A nanobody against an actinomycete helix-turn-helix protein

Target, a helix-turn-helix domain-containing protein from Actinomycetes: MPADDHRVITRLEALLDERGMTLAALADATGVTVVNLSVLKNNRAKAIRFSTLTAICDALACEPGDVLVLG

Starting nanobody: QVQLQESGGGLVQAGDSLRLSCAASGRTSSIGYMGWFRQAPGKEREFVAGINWKIGITHYADFVKGRFTISRDNVKNTVYLQMNSLKPEDTAVYYCAAIARRSRGRGGGSDKYWGQGTQVTVSS

Structure prediction before any mutation:
């Protein structure tokens, strides 16, 4: 299989919902594009840069383990 | 446990201002995020404003349009909602919410806590 075989999924949608935060608001807070955040939120990302993960965690006041879990 | 107590609601005229307060007590060091939600009769509770407890970044629902400002007093563990240019459409019960890390065991995660709500009524 040429695609990555992984079970990592994100809880980004839930974290946003709990905080009443839109993707646009998160994009503004992190400097990450809405498109990239949407790919991540919908569990279509193949990778995430640690810098992106850090920015998300700072903006949401959470830890990497809150964002990424195994499916 | 985190306990939240709202105050500052009341009856005002359109165009007036009100300042809501929400004091947090209990395990306040575990709070990472606080915000305001509101619920008008017959409607679902909706987000108004939120603040990141650590770094102070704020965000607002679109309908706020710069009329409301959320802020924090770190010494008092209190969050405020300054509401200016109030409209009859802003009439609702306003609820404070906090998101706090669980203290028990591994696994992390957070719980969401709510205050009792404070009524804001804006007459035309």
């Amino acid at each position: 299989m040429p695609a990555d075989d992984h079970r990592v999924i994100t809880r980004l949608e839930a974290l946003l919902d709990e905080r009443g935060m839109t993707l646009a608001a998160l994009a503004d807070a992190t400097g990450v594009t809405v498109v990239n955040l949407s790919v991540l939120k919908n569990n279509r990302a193949k990778a995430i840069r640690f810098s992106t993960l850090t920015a998300i965690c700072d903006a949401l006041a959470c830890e990497p383990g809150d964002v990424l879990v195994l499916g | 446990q985190v306990q939240l107590q709202e105050s500052g609601g009341g009856l005002v005229q359109a165009g007036d201002s009100l300042r809501l307060s929400c004091a947090a007590s209990g395990r306040t060091s575990s709070i990472g995020y606080m915000g305001w939600f509101r619920q008008a009769p017959g409607k679902e509770r909706e987000f108004v404003a939120g603040i990141n407890w650590k770094i102070g970044i704020t965000h607002y629902a679109d309908f706020v349009k710069g009329r409301f400002t959320i802020s924090r007093d770190n010494v008092k563990n209190t969050v405020y909602l300054q509401m200016n240019s109030l409209k009859p459409e802003d009439t609702a019960v306003y609820y404070c919410a906090a998101i706090a890390r669980r203290s028990r065991g591994r696994g992390g995660g957070s719980d969401k806590y709510w205050g009792q709500g404070t009524q804001v009524t804006v007459s035309s």

The site centers on two helix ends, around the target's Arg19 and Ala59, and the loops that follow them. In the starting nanobody, CDR1 and framework Phe47 lie against that arginine, CDR2 hydrogen-bonds to exposed backbone at both helix ends, and CDR3 reaches the target's Glu18 and Asp66. Numbering is sequential along each chain, and residues are the nanobody's unless assigned to the target.

All structures and binding outcomes here are computer predictions, not measurements. Each variant is compared with the reference, the best design up to that point.

1. Tyr33 to Phe and Asn52 to Arg alter a CDR1 residue packed on the target's Arg19 and a CDR2 residue hydrogen-bonded to the backbone of its Asp58 and Ala59. The variant is predicted to bind far worse, with no reliable placement. Arginine may be too long for that close backbone contact, though the lost hydroxyl could also matter.

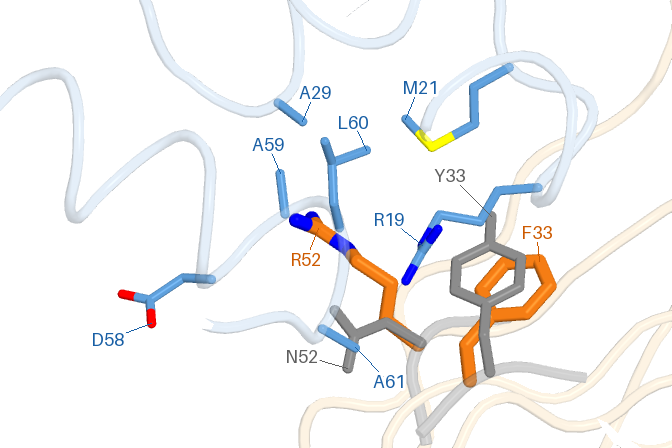
Asn52 to Arg and Tyr33 to Phe near the target's Arg19, Asp58 and Ala59, with old side chains gray, new ones orange and target residues blue. Only one of the repeated predictions is pictured each time, with dashes for its possible hydrogen bonds; some don't hold up in repeat predictions, and the text doesn't count them.

2. The same positions, with the same contacts, shrink: Tyr33 to Ser and Asn52 to Thr. Predicted affinity holds about level, and the reference stays. The nanobody shifts, Ser33 only grazes the target, and Thr52 rests on its Ala61. New bonds from Arg101 to the target's Glu63 and from Ser103 to its Asp66 may offset the losses.

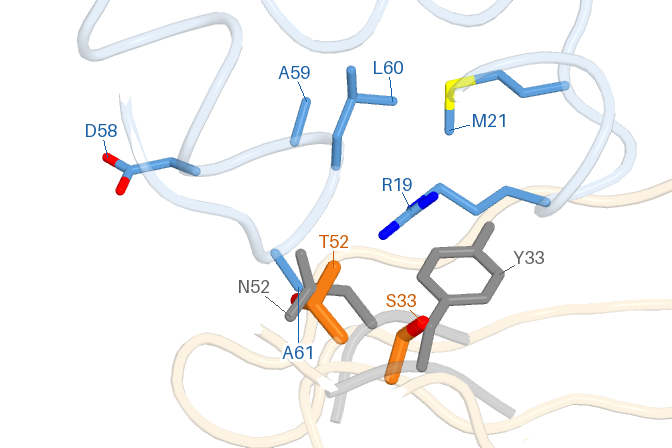
Asn52 to Thr and Tyr33 to Ser near the target's Arg19, Ala59 and Ala61.

3. In CDR3, Arg101 to Tyr replaces a salt bridge partner of the target's Asp66, and Lys112 to Asn replaces a donor to its Glu18 backbone. This scores below the reference. Tyr101 packs along the target's Ala61 to Glu63 and bonds to backbone there, and Lys54 pairs with its Asp58, but Asn112 hardly reaches Glu18. The gains apparently fall short of the two lost bonds.

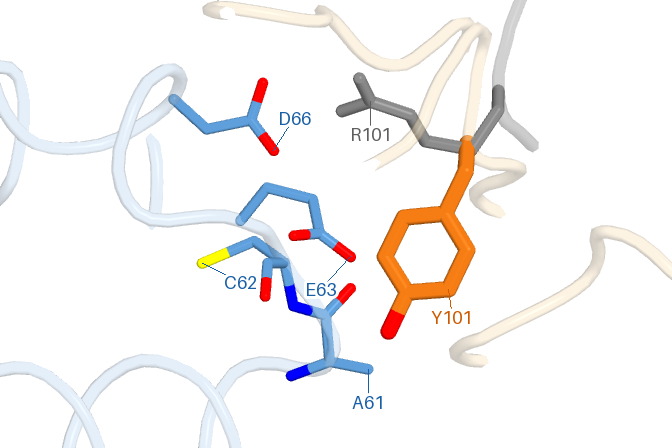
Arg101 to Tyr beside the target's Ala61, Cys62, Glu63 and Asp66.

4. Gly32 to Thr adds a side chain where CDR1 skims the target's Ala61, while Ile99 to Arg changes a CDR3 residue packed on its Glu18 and Arg19. Predicted affinity falls sharply, and the complex becomes uncertain. Crowding at position 32 or repulsion between the arginines could be responsible.

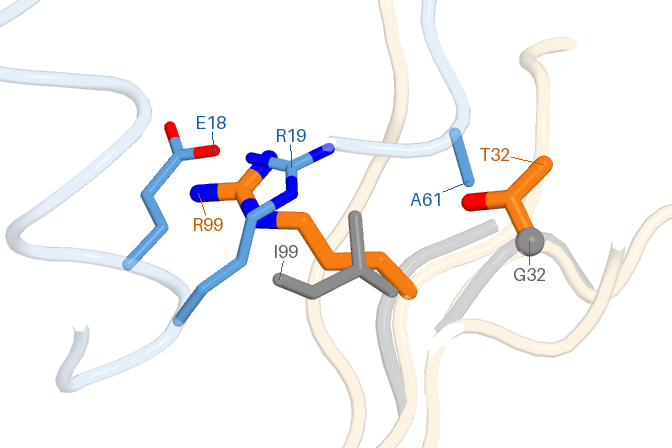
Ile99 to Arg and Gly32 to Thr, overlaid on the reference pose near the target's Glu18, Arg19 and Ala61.

5. Gly32 to Tyr and Gly109 to Ser replace glycines in CDR1 and CDR3 that brush the target's Ala61 and Asp66, respectively. The variant scores far below the reference and finds no dependable pose. Glycine permits tight approaches and unusual backbone angles, which either loop may need.

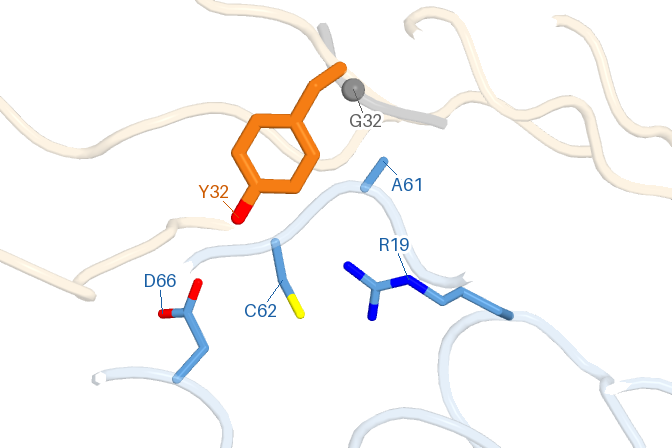
Gly32 to Tyr near the target's Arg19, Ala61 and Cys62.

6. Tyr33 to Ile changes the residue on the target's Arg19, while Gly105 to Ser and Ser110 to Tyr alter CDR3 positions with no lasting contact. The variant is predicted to bind better and becomes the reference. In a shifted pose, Ile33 touches the target's Arg19, Leu60 and Ala61, and Ile57 reaches its Ala29. Tyr110 lies across the target's Leu15, Glu18, Arg19 and Asp66, hydrogen-bonding to Glu18, while Ser105 stays free. The broader packing probably explains the gain.

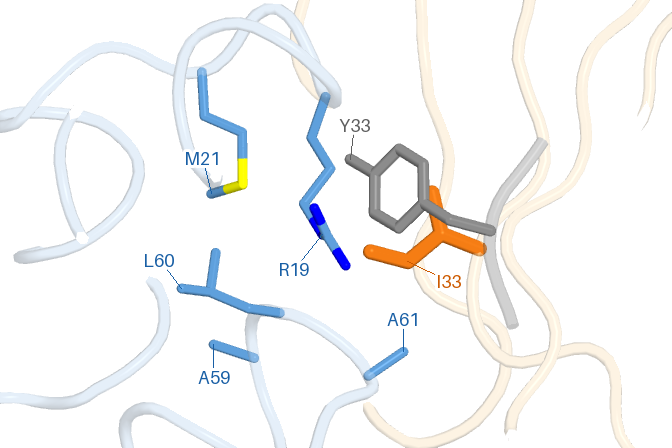
Tyr33 to Ile beside the target's Arg19, Leu60 and Ala61.

7. Gly32 to Arg and Arg104 to Lys change light contacts with the target's Ala61 and Glu63, and Tyr110 to Asn replaces the ring spanning its Leu15 to Asp66 patch. Predicted affinity drops steeply. Arg32 packs on the target's Ala61, Lys104 has no steady partner, and Asn110 manages only a hydrogen bond to Asp66. Ile33 also leaves the target's Leu60. Lost packing, especially the ring's, is a likely cause.

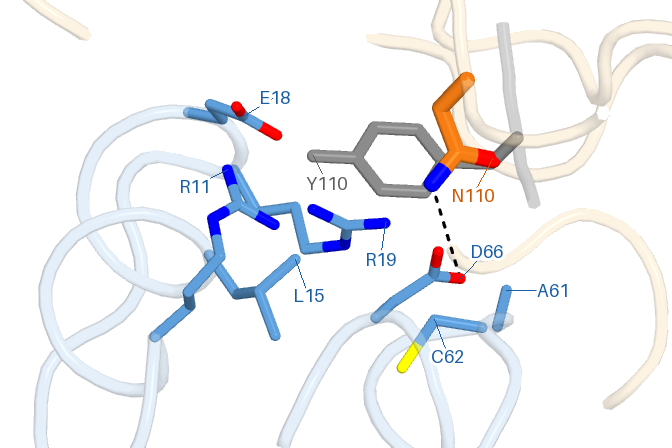
Tyr110 to Asn near the target's Leu15, Glu18, Arg19 and Asp66.

8. Three changes fall in CDR2: Asn52 to Ser, Ile55 to His and His59 to Asp. Asn52 bonds to the target's Asp58 and Ala59 backbone, Ile55 grazes its Ala29 and Ala59, and His59 bonds to its Arg19 backbone while packing on Met21. The variant scores far below the reference, without a trustworthy pose. Disturbing both backbone anchors together may be too costly.

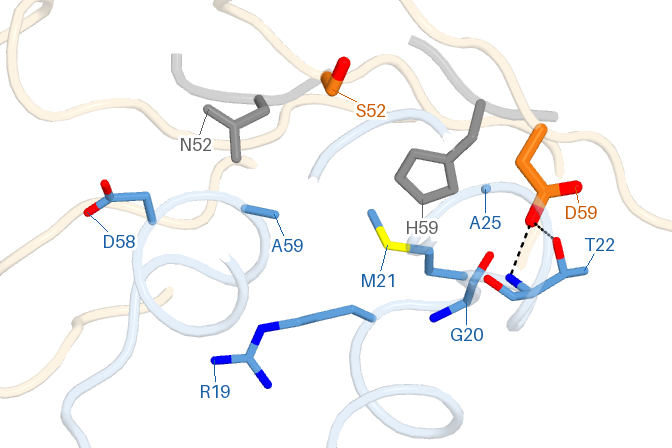
His59 to Asp and Asn52 to Ser near the target's Arg19, Met21, Asp58 and Ala59.

9. Also in CDR2, Lys54 to Leu removes a salt bridge that the reference makes with the target's Asp58, and Ile57 to Thr trims a residue on its Ala29. Predicted affinity rises, so both changes are kept. Leu54 and Thr57 pack on those same partners, and Lys112 loses its bond to the target's Glu18. These contacts do not explain the gain, but the salt bridge seems dispensable.

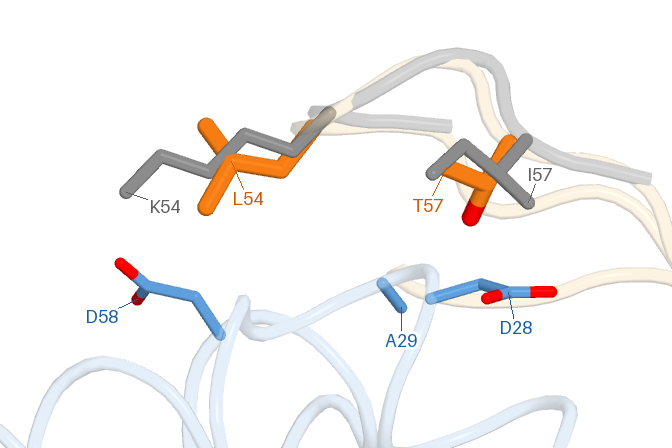
Ile57 to Thr and Lys54 to Leu beside the target's Ala29 and Asp58.

10. Thr57 to Tyr, His59 to Gln and Tyr110 to Asp change the contacts with the target's Ala29, its Arg19 backbone and Met21, and its Leu15 patch, respectively. The result is predicted to bind much worse. Tyr57 adds hydrogen bonds to the target's Ala25 and Asp28, and Gln59 switches to its Gly20 backbone. Asp110 pairs with the target's Arg19 but sits near Glu18, so repulsion and the missing ring plausibly outweigh the new bonds.

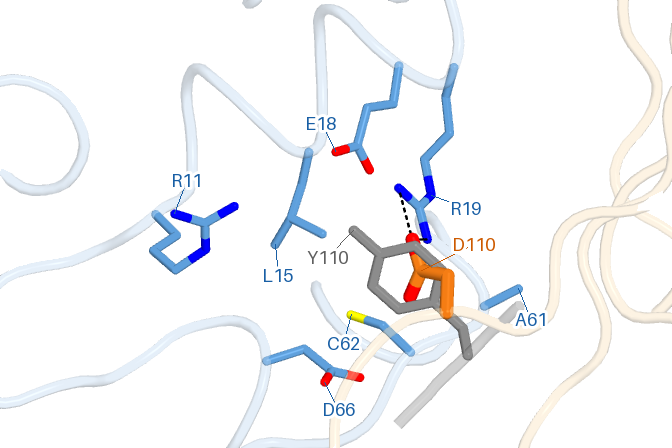
Tyr110 to Asp near the target's Leu15, Glu18, Arg19 and Asp66.

11. Ile55 to Leu reshapes a side chain on the target's Ala29 and Ala59, while Gly56 to Ser in CDR2 and Arg106 to Glu in CDR3 affect residues without steady contacts. The variant scores about level with the reference, which is retained. Leu55 adds the target's Asp58 to its partners, and Lys112 regains its backbone bond. Ser56 and Glu106 stay unengaged, probably why they are tolerated.

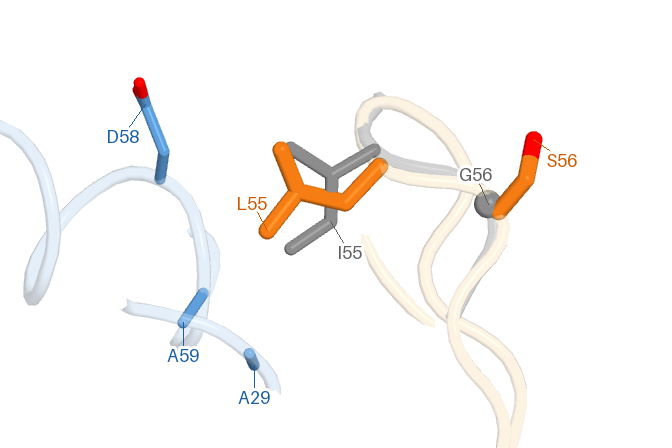
Ile55 to Leu and Gly56 to Ser near the target's Ala29, Asp58 and Ala59.

12. Gly32 to Tyr, beside the target's Ala61, now accompanies Arg101 to Lys. Here Arg101 forms salt bridges with the target's Asp58 and Glu63, packs on Ala61 and bonds to the Cys62 backbone. Predicted affinity falls far, and no clear pose emerges. Lysine keeps the charge but offers fewer hydrogen bonds, and the ring at position 32 is again suspect.

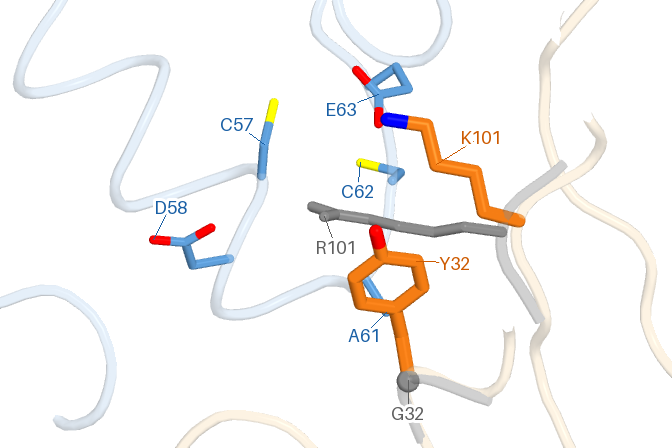
Arg101 to Lys and Gly32 to Tyr, overlaid on the reference pose near the target's Asp58, Ala61 and Glu63.

13. Gly32 to Asp and Ile33 to Glu put acids where CDR1 meets the target's Arg19, Leu60 and Ala61, while Thr57 to Ala shortens the contact with its Ala29. The variant is predicted to bind far worse, and its placement is unresolved. Burying charges against the largely nonpolar leucine and alanine is probably expensive, even with an arginine nearby.

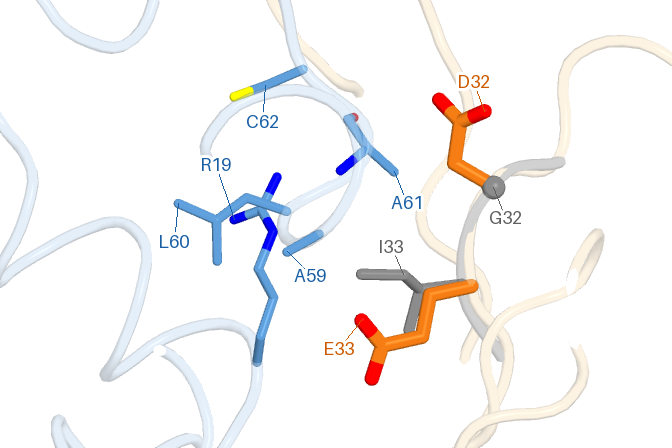
Ile33 to Glu and Gly32 to Asp, overlaid on the reference pose near the target's Arg19, Leu60 and Ala61.

14. Trp53 to Leu changes a CDR2 residue with no steady contact, and Arg101 to Tyr gives up the salt bridges to the target's Asp58 and Glu63. This scores above the reference and replaces it. Leu53 remains unengaged, while Tyr101 packs on the target's Ala61 and Cys62. Tyr110 also reaches that cysteine, and the Gly109 backbone bonds to the target's Glu63. Closer CDR3 packing may be the benefit. Tyr101 also appears in variant 3, so its value seems to depend on the surrounding residues.

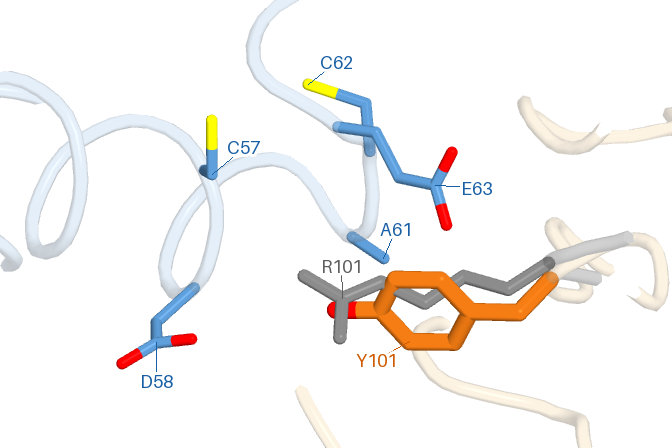
Arg101 to Tyr near the target's Asp58, Ala61, Cys62 and Glu63.

15. Leu54 to Ile alters a faint contact with the target's Asp58, His59 to Asp replaces the bond to its Arg19 backbone, and Tyr110 to Arg removes the ring from its Leu15 patch. Predicted affinity plunges, leaving no credible pose. Aspartate cannot normally donate a hydrogen bond to a backbone carbonyl, and Arg110 might repel the target's Arg19.

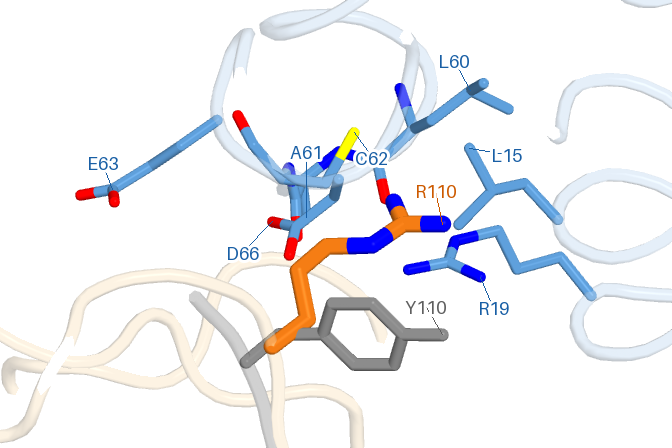
Tyr110 to Arg, overlaid on the reference pose near the target's Leu15, Arg19 and Asp66.

16. In CDR3, Gly109 to Thr changes the residue whose backbone bonds to the target's Glu63, and Lys112 to Met changes one just touching its Glu18. The variant is predicted to bind worse. Thr109 packs on the target's Glu63 and Asp66, trading the backbone bond for a hydrogen bond to Asp66, while Met112 remains marginal. That trade may be unfavorable, or the positive charge may be missed on this acidic surface.

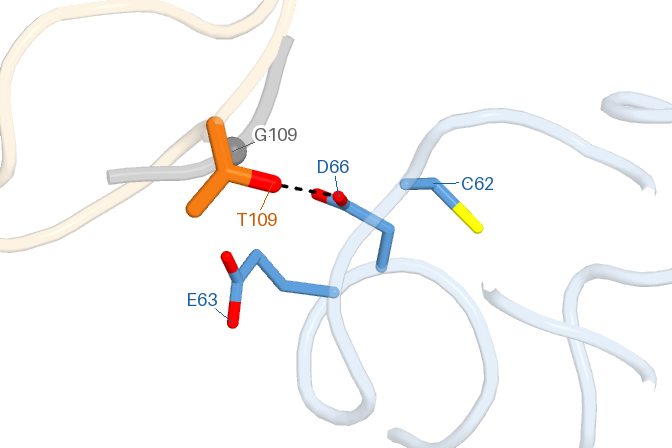
Gly109 to Thr beside the target's Cys62, Glu63 and Asp66.

17. Gly32 to Met, Ile55 to Val and His59 to Met alter the contacts with the target's Ala61, its Ala59, and its Arg19 and Met21, respectively. The variant scores far below the reference and has no convincing pose. Methionine cannot supply histidine's hydrogen bond, and added bulk at position 32 may also hurt.

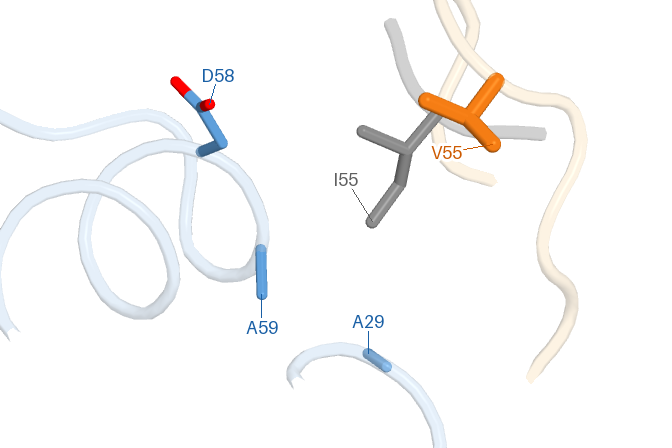
Ile55 to Val, overlaid on the reference pose near the target's Ala29, Asp58 and Ala59.

18. Ile99 to Phe enlarges a residue on the target's Arg19, Gly109 to Ser changes the one bonded to its Glu63, and Tyr110 to Leu replaces the ring on its Leu15 patch. Predicted affinity falls substantially. Phe99 packs on the target's Glu18 and Arg19, but Ser109 and Leu110 both lose steady contact. Hydrophobicity alone seems insufficient to hold this stretch of CDR3 down.

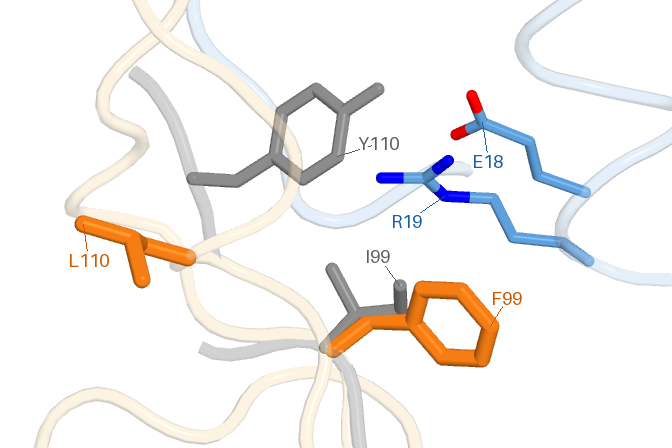
Tyr110 to Leu and Ile99 to Phe near the target's Glu18 and Arg19, with the reference overlaid on the new pose.

19. Asn52 to Asp changes the residue bonded to the target's Asp58 and Ala59 backbone, and Tyr110 to Asn again removes the ring from its Leu15 patch. The variant is predicted to bind much worse, with no settled placement. Aspartate lacks the amide's donor and brings negative charge toward the target's Asp58, probably compounding the lost packing.

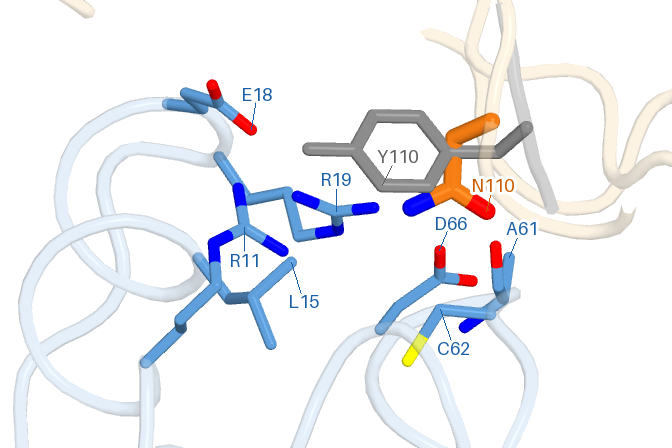
Tyr110 to Asn, overlaid on the reference pose near the target's Leu15, Glu18, Arg19 and Asp66.

Variant 14 is the best design, with a confidently modelled interface and far better predicted binding than the start. It carries Ile33, Leu53, Leu54, Thr57, Tyr101, Ser105 and Tyr110.

Final nanobody: QVQLQESGGGLVQAGDSLRLSCAASGRTSSIGIMGWFRQAPGKEREFVAGINLLIGTTHYADFVKGRFTISRDNVKNTVYLQMNSLKPEDTAVYYCAAIAYRSRSRGGGYDKYWGQGTQVTVSS

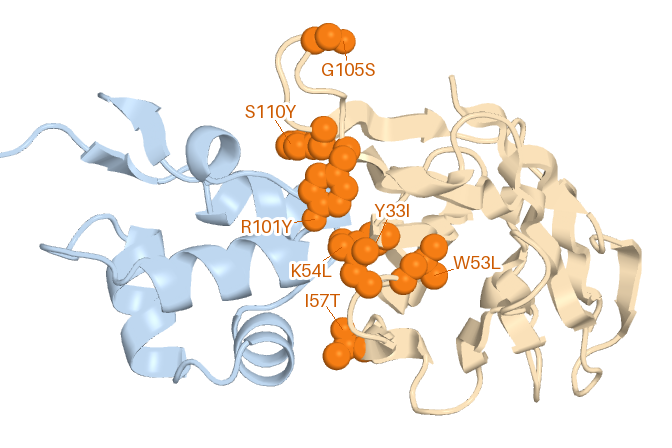
The final complex, with the target pale blue, the nanobody pale orange and side chains that differ from the start as orange spheres.

The predictions favor broad packing around the target's Arg19 and its Leu60 to Cys62 stretch, anchored by hydrogen bonds to backbone. Phe47, Ile99 and a compact hydrophobic Ile33 surround the arginine. Tyrosine suits position 110, where it covers the target's Leu15 and Cys62 and bonds to Glu18, and in this setting also suits position 101, over its Ala61. Asn52 and His59 provide donors for the two helix ends, with modest side chains at 55 and 57 resting on target alanines and Gly109 bonding to the target's Glu63.

Salt bridges from positions 54 and 101 appear optional, and extra contacts alone do not ensure a gain. The predictions argue against acids at 33, 52, 59 or 110, and every variant that replaces Gly32, His59 or Tyr110 scores far below its reference. Because no change is tested alone, those repeated patterns are firmer guidance than any single substitution.